A minibinder against a ribosomal-protein-alanine N-acetyltransferase

A tryptophan stands out from a strand of the target, a ribosomal-protein-alanine N-acetyltransferase from Vibrionaceae, at a site where several strands meet a helix. A 68-residue minibinder addresses this site mainly through its third helix. All structures here are predictions, and every binding outcome is inferred from them without measurement.

Target sequence: MQINLRKATESDMDFLFELRDLTMRKYLEQVGMPTSRENYEARIRYQFDCAQIIEFSGKRIGLLKATYSPEENIWKLVQIQIHPDYQGRGIGERIIKNLLGVVKETNATVQLSVIKSNPAQQLYSKLGFIRADELEQEFIMICKP

Starting binder: MNAQQAKNTVEWLISKLYVLIEEKNAPDEDRQEVEDVEEELNKTPDDDVPAFQKMMHDLVFLMVKIRQ

Backbone model:
């Protein structure tokens, strides 16, 4: 049951395209955000240096992208996506809990944005995130663990 | 917040990672990663916030991996 994290590389791009399409297309379409290949690539490459591939039993199963802003002492959870074949097993929840545990020791806040129609909001609320702001298509949620 | 606090946080994470690596019997590769970041820290100017930020990413992700 052990999860591995490793830095994403160019060889992961096809996997990340498929992962985004499988996990985000429905929600993007519901709020009118773009779903072209060009838009997917731009989002995947955004802060790519902070992207980690989630692996289980040698198989790529997801993406964790998070970045730290020292000036604000804030961790931004930019993306967390789990392939549908591995959803419902608490993997995303466990990774976020571990991040919150590490961040607590640095007295930092964790921030994320979530598309308003995405039910992941319920998971984030369960983990202690609260709505801090509202954008046109997304909520900004924060947790100070 | 400033470069000194960021540097202090990096140093603290390194210290905690050595303890965690021992507690979890983490692989030699994980210890090597901490040692590499520590070596990079020693070469980094004290006001280089972007460098400290990158080190924090590496160390926090490693802690998330090992802590599970």

The tryptophan is the target's W75. Below, mutated residues belong to the binder and the partners they touch to the target. Each candidate is built on the running best, initially the starting binder, and compared with it.

The first candidate changes H to K at position 57, in the third helix. The histidine lies against C50, T67, Y68 and W75, hydrogen bonding to T67 and the Y68 backbone. The result is a poorer predicted binder, with no reliable placement on the target. A flexible, charged lysine probably suits this partly aromatic niche badly.

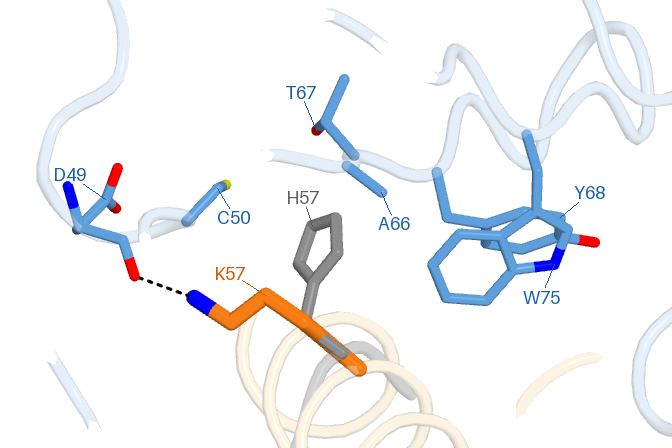
H to K at position 57 near target C50, Y68 and W75, with the old side chain gray, the new orange and the target blue. Each close-up shows one of several predicted models, with close polar atoms joined by dashes; the text counts only contacts that most of the models share.

The next candidate combines H to K at position 57 with L to V at 13 and F to Y at 61. L13, in the first helix, grazes T106, while F61 nestles among C50, Q52, L64 and A66. This is a much poorer predicted binder. Its placement is uncertain, but the loss exceeds that from lysine alone, suggesting a further cost from valine or tyrosine.

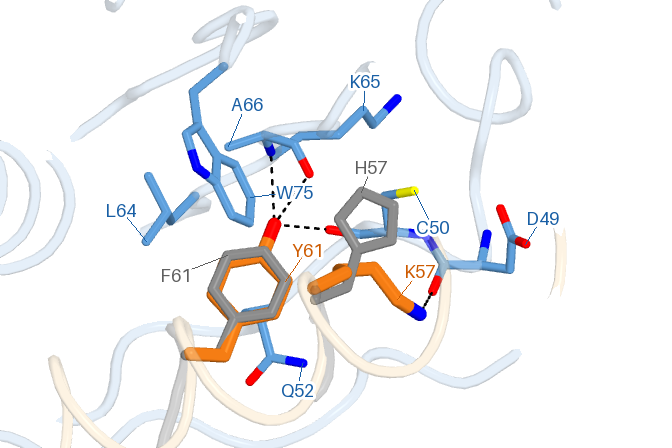
F to Y at position 61 and H to K at 57, near target C50, L64 and W75.

Four mutations follow: L to W at position 13, V to F at 49, F to T at 61 and V to I at 64. V49 has no steady partner, whereas V64 touches L5, N98 and L99. Predicted binding is much poorer, and no dependable complex emerges. Threonine may underfill the space F61 occupies, though its effect is not isolated.

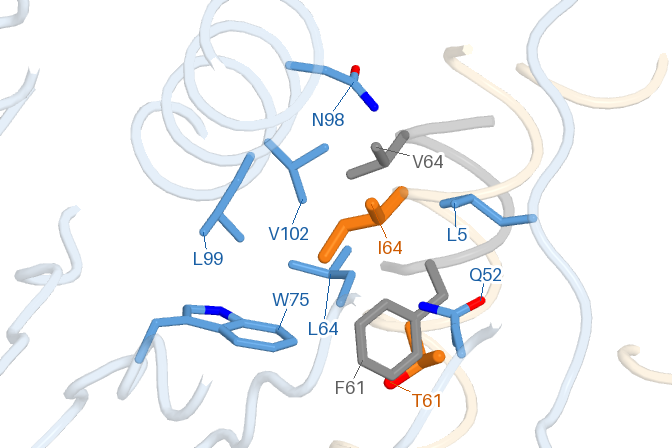
V to I at position 64 and F to T at 61, near target L5, L64 and L99.

Changing only L to K at position 13 replaces the leucine that skims T106. It gives a better predicted binder and becomes the running best. Lysine forms a salt bridge with E105, hydrogen bonds to the V102 backbone and rests against T106. Its long, positive side chain appears well matched to this acidic end of the target helix.

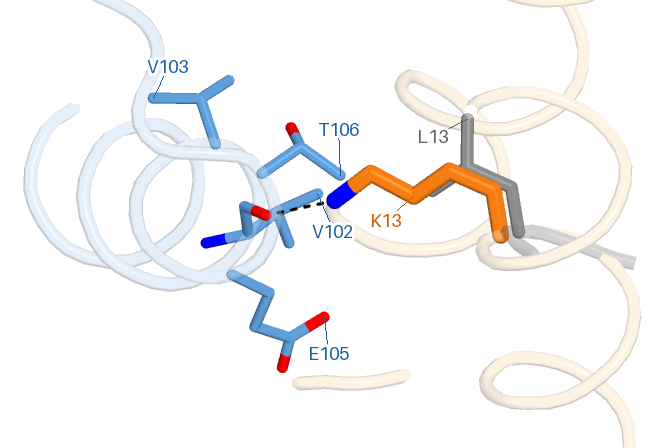
L to K at position 13, near target V102, E105 and T106.

Next come V to M at position 49, Q to L at 53 and F to Q at 61. V49 now touches P70, as does Q53, which also hydrogen bonds to the Y68 backbone. The candidate is a far poorer predicted binder and cannot be placed with confidence. Leucine lacks a hydrogen-bonding side chain, and glutamine brings polarity to a largely nonpolar patch, so either could contribute.

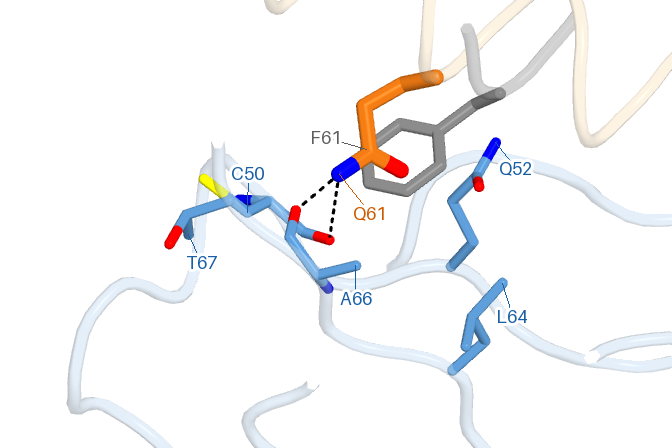
F to Q at position 61, near target C50, Q52, L64 and A66.

Another candidate carries A to R at position 6, M to W at 56 and K to E at 65. A6 makes no consistent contact, M56 leans on Y68, and K65 meets N4 and L5. A much poorer predicted binder results. Without a trustworthy complex, crowding by tryptophan is only one possible cause.

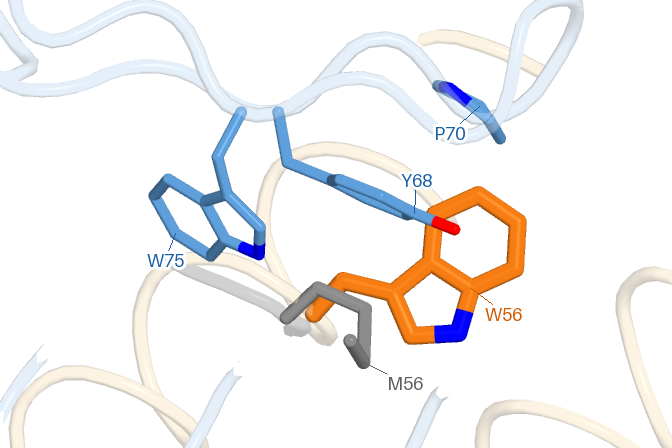
M to W at position 56, near target Y68, P70 and W75.

W to Y at position 12, K to H at 16 and Q to N at 68 are tried together. W12 covers E105 and T106, K16 brushes E105, and the terminal Q68 touches Q2 and I3, bonding to the latter's backbone. The candidate is a comparable predicted binder, and the running best stands. Tyrosine keeps both partners, histidine hydrogen bonds to E105, and residue 68 bonds to R94 and N98. These gains may be offset by contacts lost at binder K65 and R67.

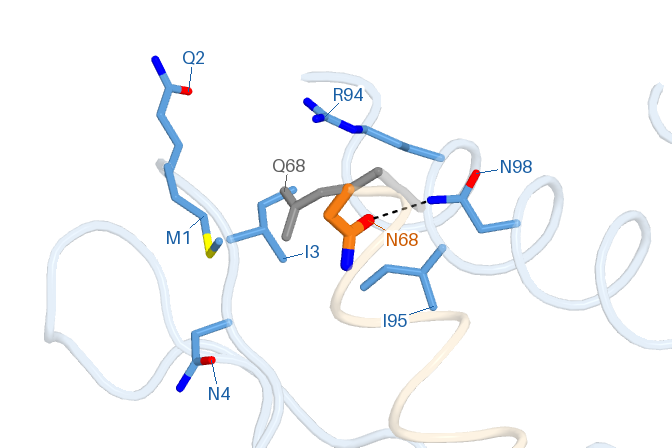
Q to N at position 68, near target I3, R94 and N98.

H to Q at position 57 alone replaces the ring lying among C50, T67, Y68 and W75. This makes a poorer predicted binder. Glutamine hydrogen bonds to T67 and the Y68 backbone but loses C50, and binder K13 loses its bond to V102. The amide seems to reproduce histidine's polar role better than its packing.

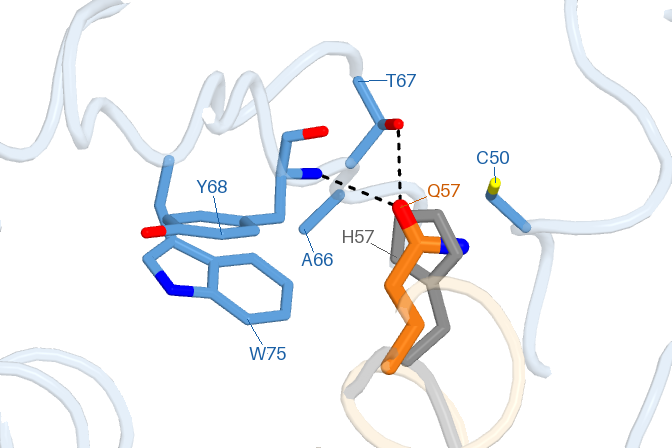
H to Q at position 57, near target T67, Y68 and W75.

The following candidate has M to Q at position 1, T to I at 9, K to R at 16 and H to F at 57. M1 touches N73, T9 touches T106, K16 grazes E105, and H57 bonds to the Y68 backbone. It is a much poorer predicted binder. Arginine gains a salt bridge with E105, but residue 1 loses its contact, and phenylalanine keeps histidine's neighbors without the hydrogen bond. That missing bond may matter, although four mutations share the result.

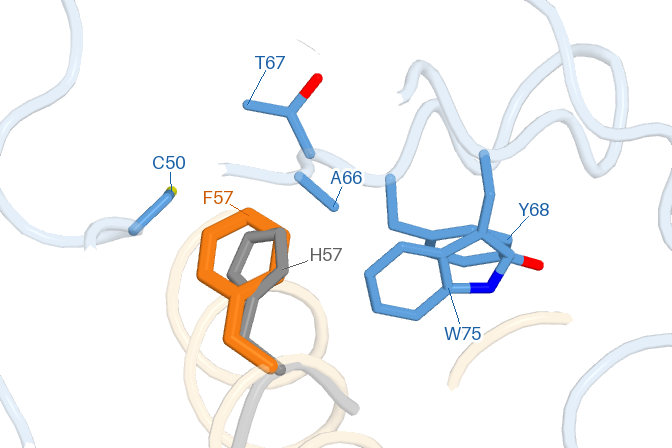
H to F at position 57, near target C50, Y68 and W75.

W to F at position 12, Q to E at 53, H to N at 57 and F to W at 61 alter the residue over E105, both residues bonded to Y68 and the ring beside L64. The predicted binding is far poorer, with no credible arrangement. Asparagine may be too short or tryptophan too large, but the causes cannot be separated.

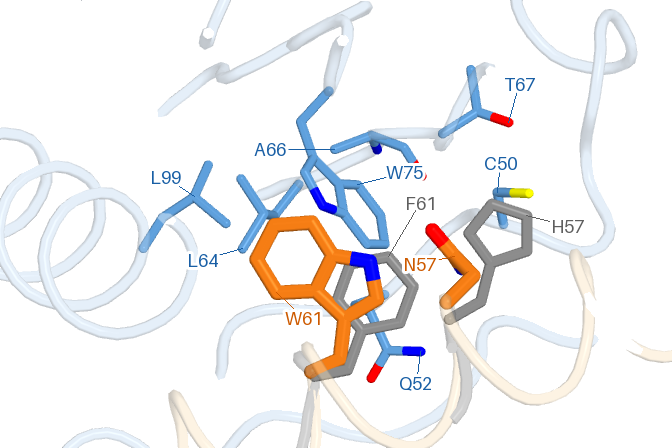
F to W at position 61 and H to N at 57, near target L64, A66 and W75.

A single mutation, V to Y at position 64, replaces the valine seated against L5, N98 and L99. It yields a much poorer predicted binder. Tyrosine adds I95, but binder H57 leaves T67 and Y68 and bonds instead to the C50 and A66 backbones. The bulky ring probably shifts the third helix out of position.

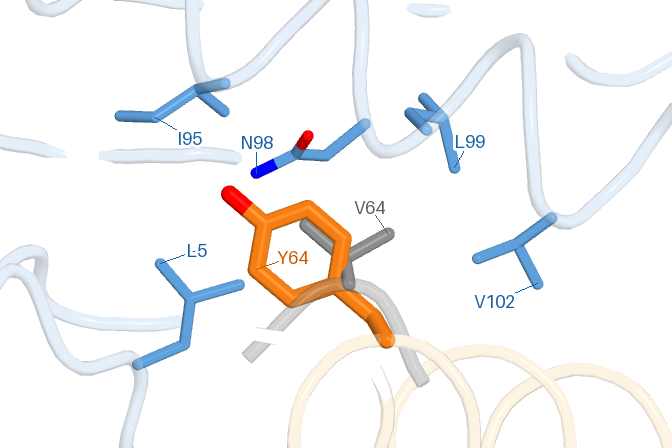
V to Y at position 64, near target L5, I95 and L99.

H to Q at position 57 returns with F to L at 61 and R to T at 67. F61 has its four partners, and R67 touches N98 and G101 while pairing with E105. This candidate is a far poorer predicted binder. Leucine reaches only C50, and threonine forfeits the salt bridge, which plausibly explains a loss greater than with glutamine alone.

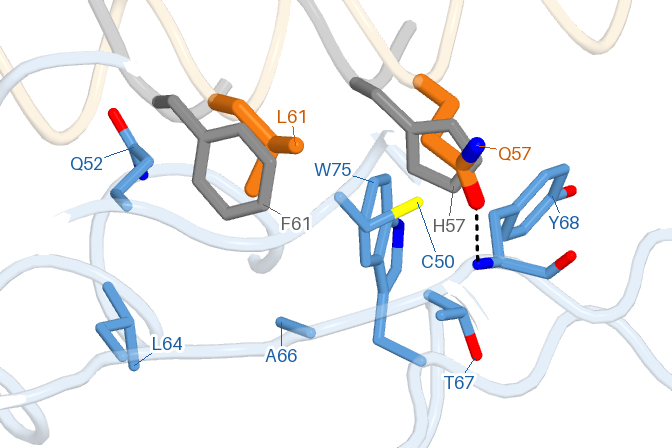
H to Q at position 57 and F to L at 61, near target C50, L64 and W75.

H to Q at position 57 is then joined by A to I at 6, M to K at 63 and Q to L at 68. A6 lacks a steady partner, M63 touches V102, and Q68 lies by Q2 and I3. The combination is a much better predicted binder and becomes the running best. Isoleucine reaches P70, lysine pairs with E105 while retaining V102, and leucine settles among L5, R94, I95 and N98. Glutamine keeps the Y68 bond, but since it is unfavorable alone, the gain probably comes from some or all of its companions.

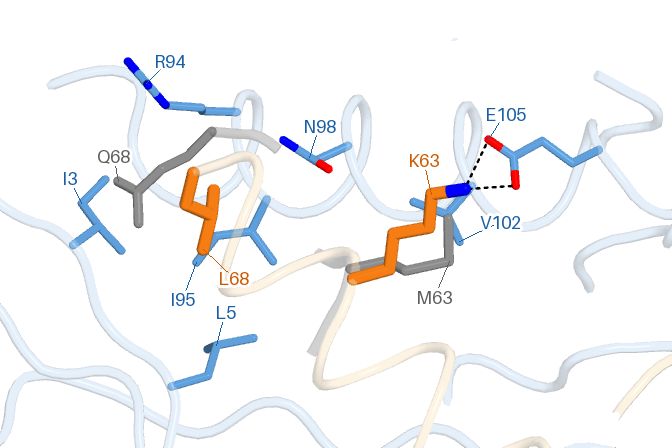
Q to L at position 68 and M to K at 63, near target L5, I95 and E105.

The next mutations are T to G at position 9, W to L at 12 and K to A at 63. T9 lightly touches T106, W12 rests on E105, and K63 contacts V102 and E105. A better predicted binder emerges and is carried forward. Leucine meets T106, alanine keeps V102 without the salt bridge, and binder K13 regains its bond to the V102 backbone. Smaller neighbors may give that lysine room.

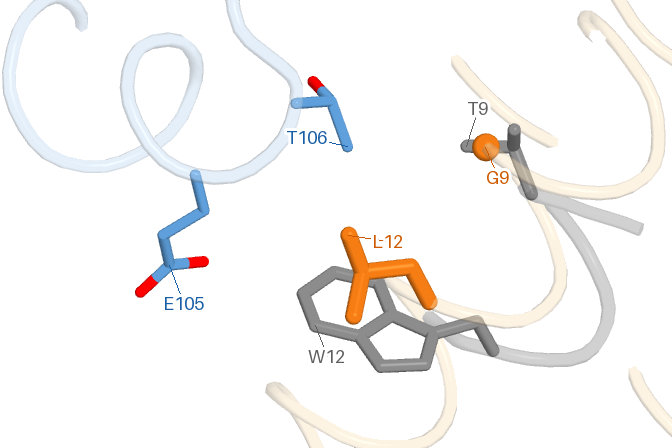
W to L at position 12 and T to G at 9, near target E105 and T106.

I to L at position 6, A to L at 63 and R to F at 67 follow. I6 touches P70, A63 touches V102, and R67 spans N98, V102 and E105. The outcome is a poorer predicted binder. Both leucines keep their partners, but phenylalanine retains only V102. Losing arginine's salt bridge may contribute, even though binder K16 gains one with E105.

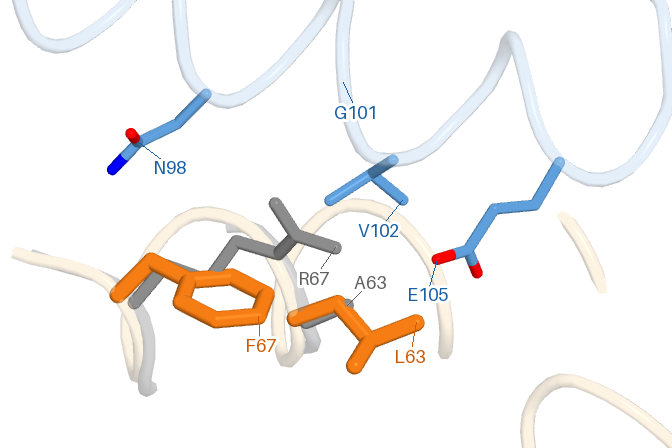
R to F at position 67 and A to L at 63, near target N98, V102 and E105.

M to K at position 1 replaces a residue that touches N73 and shares a backbone hydrogen bond with E71. The candidate is an equivalent predicted binder and is not retained. Both interactions persist, as seems reasonable for a backbone bond and a similarly long side chain.

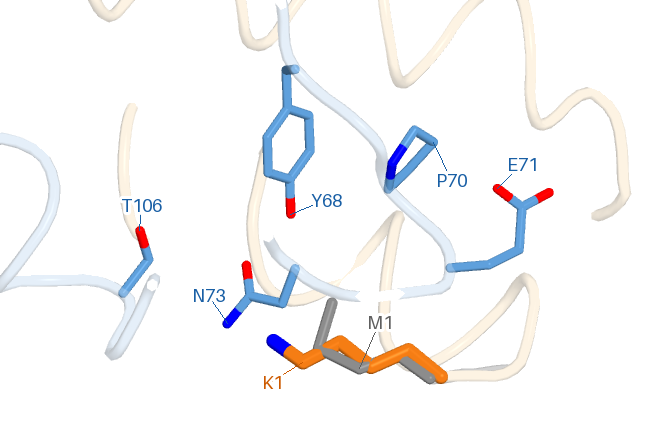
M to K at position 1, near target E71 and N73.

The best design overall is therefore the candidate that introduces G9, L12 and A63, inheriting I6, K13, Q57 and L68. It is a much better predicted binder than the start, with a confidently modelled interface.

Final binder: MNAQQIKNGVELKISKLYVLIEEKNAPDEDRQEVEDVEEELNKTPDDDVPAFQKMMQDLVFLAVKIRL

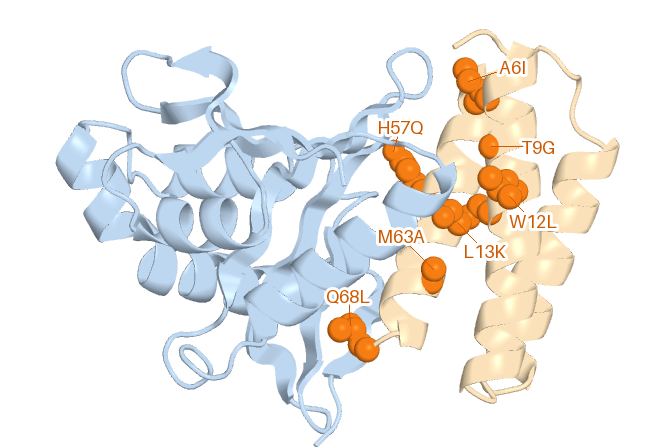
The final complex, with the target pale blue, the binder pale orange and side chains differing from the start as orange spheres.

The predictions favor a third helix with closely fitting side chains: phenylalanine at position 61 against target L64 and A66, and compact valine at 64 against target L5 and L99, with binder V60 beside target W75. Positions 53 and 57 favor neutral polar side chains that bond to the target's Y68 backbone, with histidine preferred to glutamine at 57 when compared directly. Lysine at 13 is favored near target E105, as probably is arginine at 67. Nonpolar residues at 6 and 68 and smaller ones at 9, 12 and 63 are supported only in combination. The predictions argue against lysine at 57, tyrosine at 64 and replacing binder F61, although every such replacement comes with other mutations.